The target is a DUF551 domain-containing protein from Hyphomicrobiales.

Target sequence: MPERQPITTAPKDGSRVTVYWTDGDGVMNESLARWDAGDRAWWAYTDSRTQKKIEPTSWRPASSDDEEE

Starting minibinder sequence: DEEEEEEEYRIDRQTIRNILRKLERLARRARRRRRERRIRKIIRRNFRRVRRFRNRRYRRRLRRLLRRVFRNIHRGPGFLRRLIRAIRRFLRRQ

The two are predicted to dock like this:
Amino acid sequence: MPERQPITTAPKDGSRVTVYWTDGDGVMNESLARWDAGDRAWWAYTDSRTQKKIEPTSWRPASSDDEEE
Amino acid sequence: DEEEEEEEYRIDRQTIRNILRKLERLARRARRRRRERRIRKIIRRNFRRVRRFRNRRYRRRLRRLLRRVFRNIHRGPGFLRRLIRAIRRFLRRQ
Repeated sequence: MPERQPITTAPKDGSRVTVYWTDGDGVMNESLARWDAGDRAWWAYTDSRTQKKIEPTSWRPASSDDEEE
Repeated sequence: DEEEEEEEYRIDRQTIRNILRKLERLARRARRRRRERRIRKIIRRNFRRVRRFRNRRYRRRLRRLLRRVFRNIHRGPGFLRRLIRAIRRFLRRQ
């Protein structure tokens, strides 16, 4: 069970990480995301072809996703 | 390439989990009319999203799950929550 860390400690180098963010319905989402230096914002992959700008609160390394299955 | 496909499958899997969380939360609403309206909206929206999934197995799973929730939308929040929870348990064992 990988520990979640505050988003402030997340790498901002464009590396893909798992982030936790709350949508407009108040539901916590778990998504693969990356920091975009140009936008100074996090982008979550909502499907393989679509990305959405989000405001995550916590993160964890993407490599741990396989362990939760 | 294989790494890109694995990442796409991970994204599809995460999306299914997020949809299930949303449906489970909405199933807890006490007001029947609002609950049913919101769940129908989520089903309709995500039926479109299914076409963009690369993994055919996850496409079939999401389509089947959305249809099953839709068919049982008239049931009370207790039944819907149990149904969605059972689907989540089933998908985790895959």

All structures and binding outcomes here are computed predictions, not laboratory measurements.

## Trial 1: Glu7 and Arg21

What happens on changing the binder's glutamate 7 to phenylalanine and arginine 21 to tyrosine? Glu7 forms a salt bridge with target Arg16 and touches target Leu32, while Arg21 pairs with target Glu30.

Predicted binding is reduced, and no reliable complex emerges. Losing both salt bridges may be responsible, though the changes cannot be separated. The starting design remains the parent sequence, the best so far on which each trial builds.

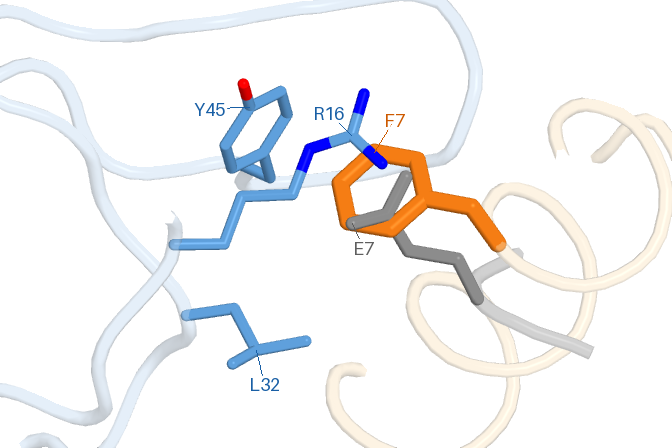
Glutamate 7 to phenylalanine near target Arg16, Leu32 and Tyr45, with the old side chain gray, the new orange and target residues blue. Dashes in these pictures mark polar contacts in a single prediction; the discussion ignores those that don't recur across predictions.

## Trial 2: Arg25

What does changing arginine 25 to histidine do? This binder arginine hydrogen-bonds to the target's Gly26 backbone and rests against its Val27.

The change is predicted to boost binding and is kept. His25 retains the Val27 contact without the hydrogen bond, so a compact ring may suit this spot better than a long, flexible chain.

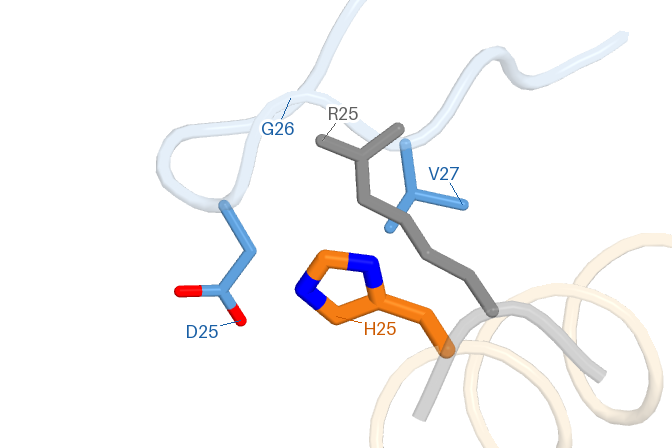
Arginine 25 to histidine beside target Asp25, Gly26 and Val27.

## Trial 3: Asp12

Does changing the binder's aspartate 12 to glutamate matter? Asp12 has no lasting contact with the target.

Predicted binding is improved, and Glu12 joins the parent sequence. It makes no lasting contact either, so contacts do not explain the gain. Glutamate's greater preference for helices may stabilize the first helix.

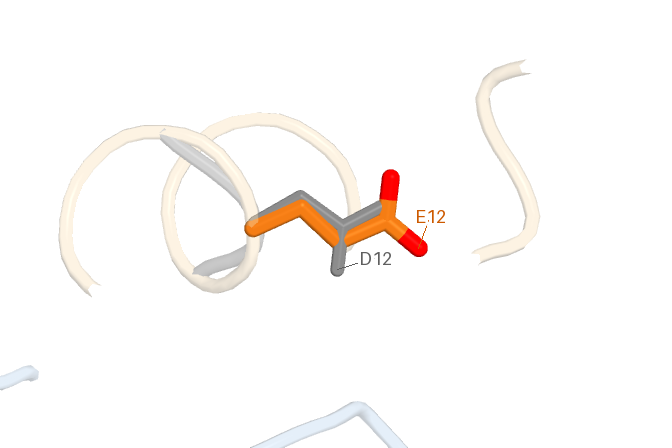
Aspartate 12 to glutamate, with no target residue near enough to draw.

## Trial 4: Ile11

How does the binder fare on changing isoleucine 11 to tyrosine? Ile11 nestles against target Leu32, Tyr45 and Asp47.

Predicted binding is greatly reduced, so isoleucine stays. Tyr11 adds a hydrogen bond to target Arg16, but binder Thr15 loses its bond to target Thr46, and binder Lys22 its salt bridge to target Asp25. The larger ring probably shifts the helix.

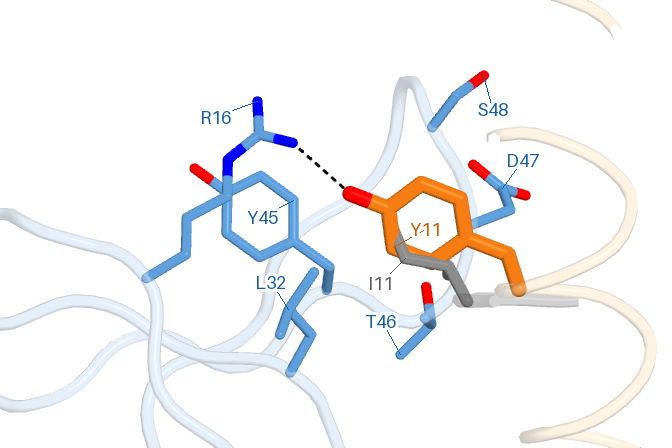
Isoleucine 11 to tyrosine among target Arg16, Leu32, Tyr45 and Asp47.

## Trial 5: Gln14

What follows from changing glutamine 14 to glutamate? Binder Gln14 touches the target's Ser31 and hydrogen-bonds to its Leu32 backbone and Asp65.

This is predicted to diminish binding sharply and is discarded. The binder cannot be placed reliably. Glutamate lacks the amide's hydrogen-bond donor and brings negative charge near target Asp65, and either could hurt.

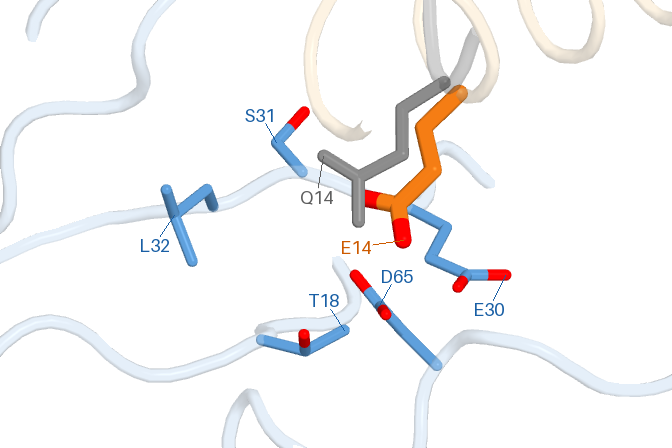
Glutamate 14 in place of glutamine, overlaid on the parent's pose near target Ser31, Leu32 and Asp65.

## Trial 6: Arg21

What comes of changing the binder's arginine 21 to isoleucine? Arg21 forms a salt bridge with target Glu30.

Predicted binding is essentially unchanged, and the parent sequence stands. Ile21 only grazes target Val27, but binder Arg17 now pairs with Glu30, which may compensate.

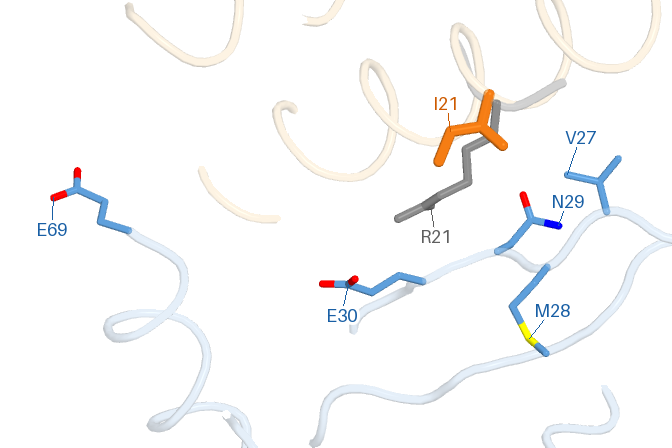
Arginine 21 to isoleucine near target Val27, Met28 and Glu30.

## Trial 7: Arg10 and Thr15

What if the binder changes arginine 10 to leucine and threonine 15 to isoleucine? Arg10 brushes target Ala62 and Asp65, and Thr15 hydrogen-bonds to the target's Thr46 backbone.

Together they are predicted to boost binding, and both carry forward. Leu10 lightly touches target Leu32 and Ala62, and Ile15 lies against target Asp47. Binder Gln14 gains a hydrogen bond to target Thr18, and binder Arg17 a salt bridge to target Glu30. The nonpolar pair may seat the helix better, but neither can be credited alone.

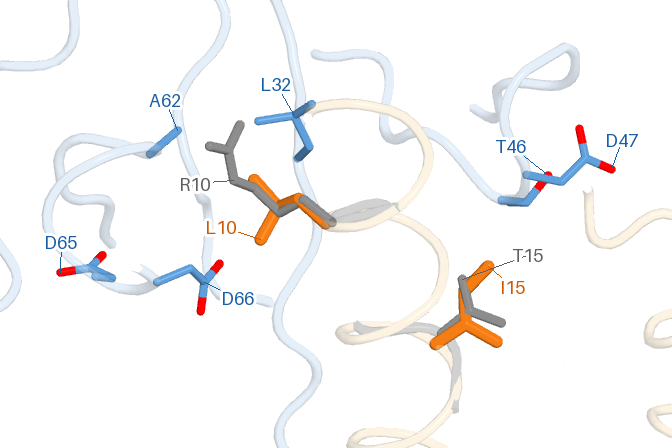
Arginine 10 to leucine and threonine 15 to isoleucine near target Leu32, Thr46, Asp47 and Ala62.

## Trial 8: Arg13 and Arg21

What about changing the binder's arginine 13 to aspartate and arginine 21 to methionine? Arg13 has no regular target partner, while Arg21 pairs with target Glu30.

Predicted binding is much reduced, with no dependable binding arrangement, and neither change is kept. Since position 21 tolerates isoleucine in an earlier parent, the lost salt bridge seems an incomplete explanation. Making the helix more negative near an acidic target may contribute.

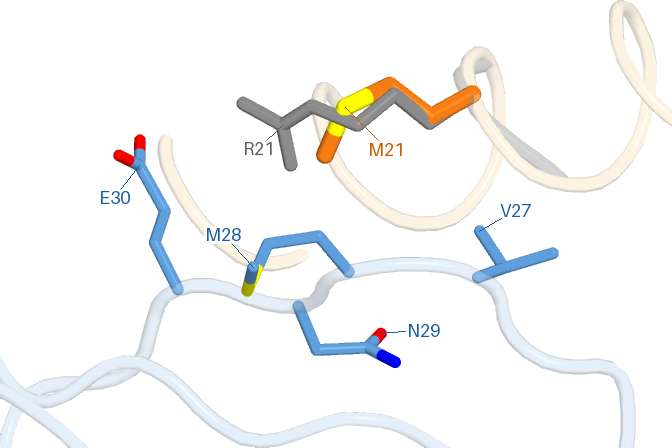
Arginine 21 to methionine, overlaid on the parent's pose beside target Val27 through Glu30.

## Trial 9: Arg38 and Arg54

How does changing arginine 38 to glutamine and arginine 54 to leucine play out? Arg38, in the binder's second helix, forms a salt bridge with target Asp25. Arg54, in a binder loop, skims target Ser48.

The pair is predicted to diminish binding greatly and is dropped. Neither new residue holds a target contact. The missing salt bridge is the likelier cause, though it is not tested alone.

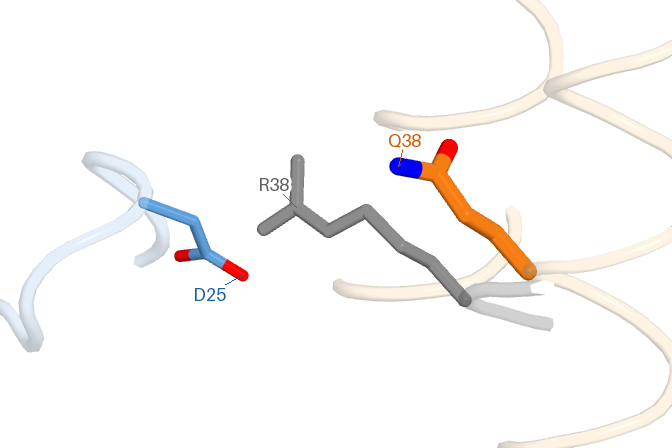
Arginine 38 to glutamine near target Asp25.

## Trial 10: Glu8

Does changing glutamate 8 to glutamine make a difference? Binder Glu8 leans on target Ser48.

Predicted binding is about unchanged, and the parent sequence keeps glutamate. Gln8 makes the same contact, suggesting that it needs no charge.

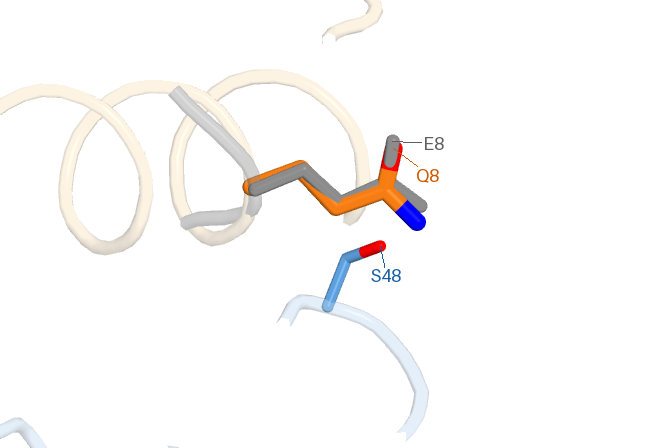
Glutamate 8 to glutamine beside target Ser48.

## Trial 11: Arg17 and Arg54

What results from changing the binder's arginine 17 to aspartate and arginine 54 to tyrosine? Arg17 pairs with target Glu30, and Arg54 just reaches target Ser48.

Predicted binding is strongly reduced, so both are set aside. No convincing complex forms in the model. Aspartate could turn attraction to Glu30 into repulsion, although replacing Arg54 may also hurt.

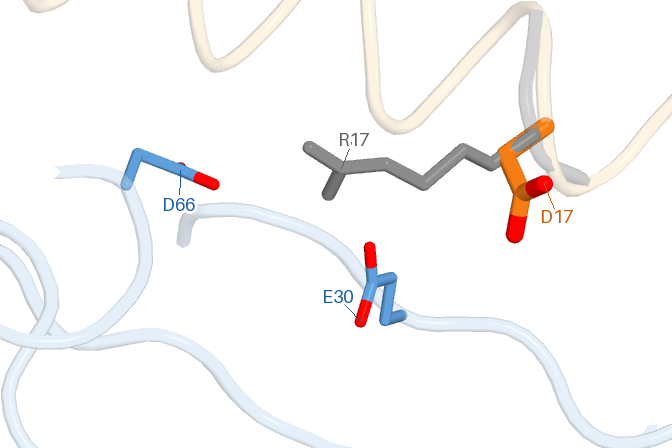
Arginine 17 to aspartate, overlaid on the parent's pose near target Glu30 and Asp66.

## Trial 12: Gln14 and Ile15

Where does changing glutamine 14 to arginine and isoleucine 15 to histidine lead? Binder Gln14 hydrogen-bonds to the target's Thr18 and Leu32 backbone while touching its Glu30 and Ser31. Binder Ile15 contacts target Asp47.

The combination is predicted to diminish binding severely and is not retained. The binder's placement becomes uncertain. Arginine may be too long for glutamine's hydrogen bonds, but histidine's share is unknown.

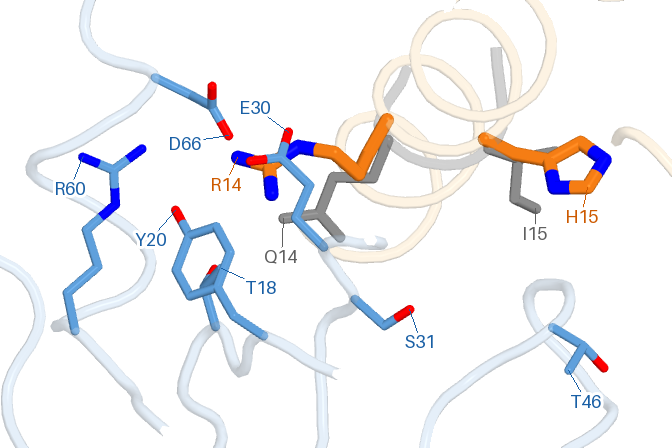
Glutamine 14 to arginine and isoleucine 15 to histidine, overlaid on the parent's pose near target Thr18, Glu30, Ser31 and Thr46.

## Trial 13: Glu8 and Ile84

What is the effect of changing the binder's glutamate 8 to asparagine and isoleucine 84 to valine? Glu8 touches target Ser48, while Ile84, in the fourth helix, has no persistent target contact.

Predicted binding is improved, and both enter the parent sequence. Asn8 only brushes Ser48, and Val84 gains no partner. Binder Arg21 now touches target Met28, and binder Lys22 trades its salt bridge with target Asp25 for a hydrogen bond to target Asn29. The helix may settle differently, but which change helps is unclear.

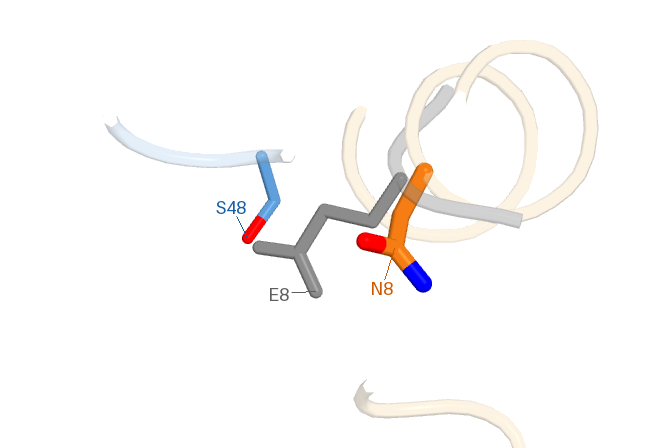
Glutamate 8 to asparagine beside target Ser48.

## Trial 14: Gln14 and Arg52

What happens on changing the binder's glutamine 14 to leucine and arginine 52 to serine? Gln14 hydrogen-bonds to target Thr18 and Leu32, and Arg52, in the second helix, forms a salt bridge with target Asp47.

Predicted binding is greatly reduced, and neither is adopted. Leu14 still touches target Glu30 and Ser31 but loses the hydrogen bonds, while Ser52 scarcely reaches target Asp47 and Ser48. Either loss could contribute.

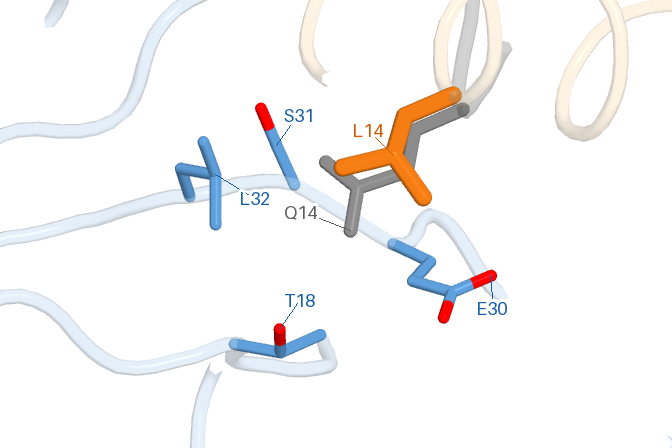
Glutamine 14 to leucine among target Thr18, Glu30, Ser31 and Leu32.

## Trial 15: Gln14 alone

What does changing glutamine 14 to leucine do by itself? The binder's amide links target Thr18 and the Leu32 backbone.

It is predicted to diminish binding steeply, so glutamine stays. Leu14 rests against target Glu30, Ser31 and Leu32, but nonpolar contact apparently cannot replace the hydrogen bonds. This change alone could account for the previous result, leaving Arg52's importance unsettled.

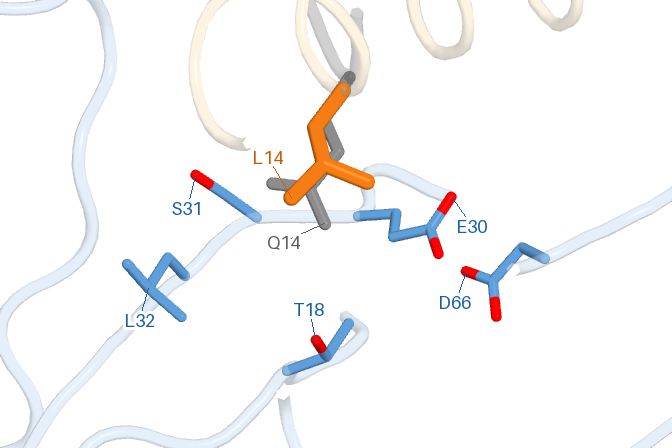
Glutamine 14 to leucine near target Thr18, Glu30, Ser31, Leu32 and Asp66.

## Trial 16: Gln14 and Ile42

How does glutamine 14 to leucine fare alongside isoleucine 42 to valine? Binder Gln14 bonds to target Thr18 and Leu32, whereas Ile42, in the binder's second helix, has no consistent target contact.

Predicted binding is reduced, and the parent sequence stands. Leu14 touches target Glu30 and Ser31 without hydrogen bonds, again the likely cost. Val42 finds no target partner, and the contacts do not clearly explain why the loss is smaller.

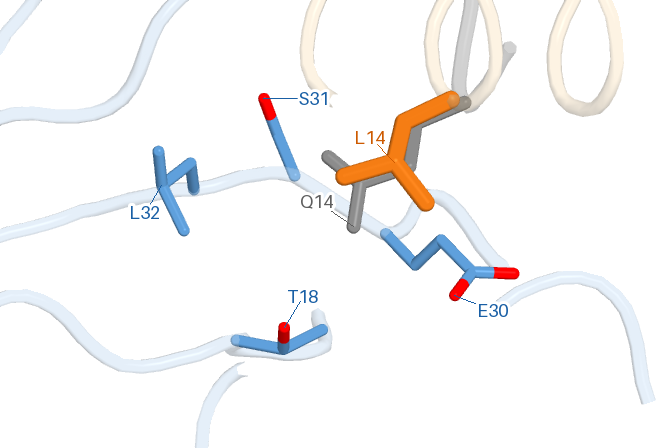
Glutamine 14 to leucine beside target Thr18, Glu30, Ser31 and Leu32.

## What does this target want from a binder?

The best design comes from trial 13, with predicted binding greatly improved over the start and a confidently modelled interface. It carries Asn8, Leu10, Glu12, Ile15, His25 and Val84.

Final sequence: DEEEEEENYLIERQIIRNILRKLEHLARRARRRRRERRIRKIIRRNFRRVRRFRNRRYRRRLRRLLRRVFRNIHRGPGFLRRLVRAIRRFLRRQ

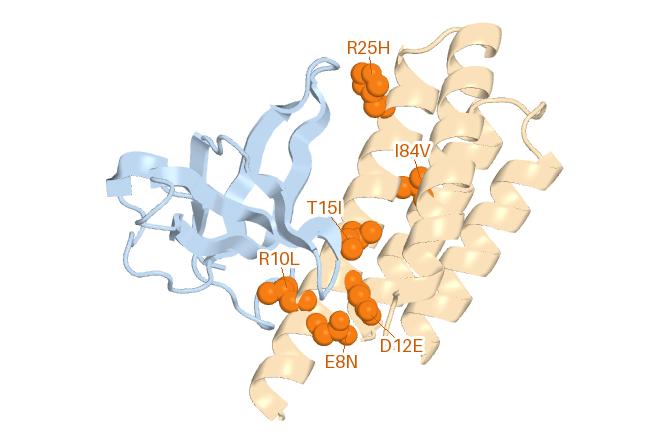
The final complex, with the target pale blue, the binder pale orange and side chains that differ from the start as orange spheres.

The predictions favor a first helix lying against the target's strands. Its clearest need is the neutral amide of Gln14, bonded to target Thr18 and the Leu32 backbone. Binder Ile11 supplies a moderately sized nonpolar contact with target Leu32 and Tyr45, and binder His25 suits target Val27. Leu10 and Ile15 are favored as a pair in the binder, as is Glu12 outside the interface.

Around this center, the modelled interface matches opposite charges. Binder Arg17 and Arg21 meet target Glu30, binder Lys22 meets target Asp23, binder Arg34 and Arg38 meet target Asp25, and binder Arg52 meets target Asp47. Binder Glu7 pairs with target Arg16.

Binder positions 8 and 21 allow some variation. The predictions disfavor replacing Gln14 or putting a bulky tyrosine at position 11. Less certainly, since these changes come only in pairs, they also disfavor aspartate at 13 or 17 and giving up the salt bridges of Glu7 or Arg38.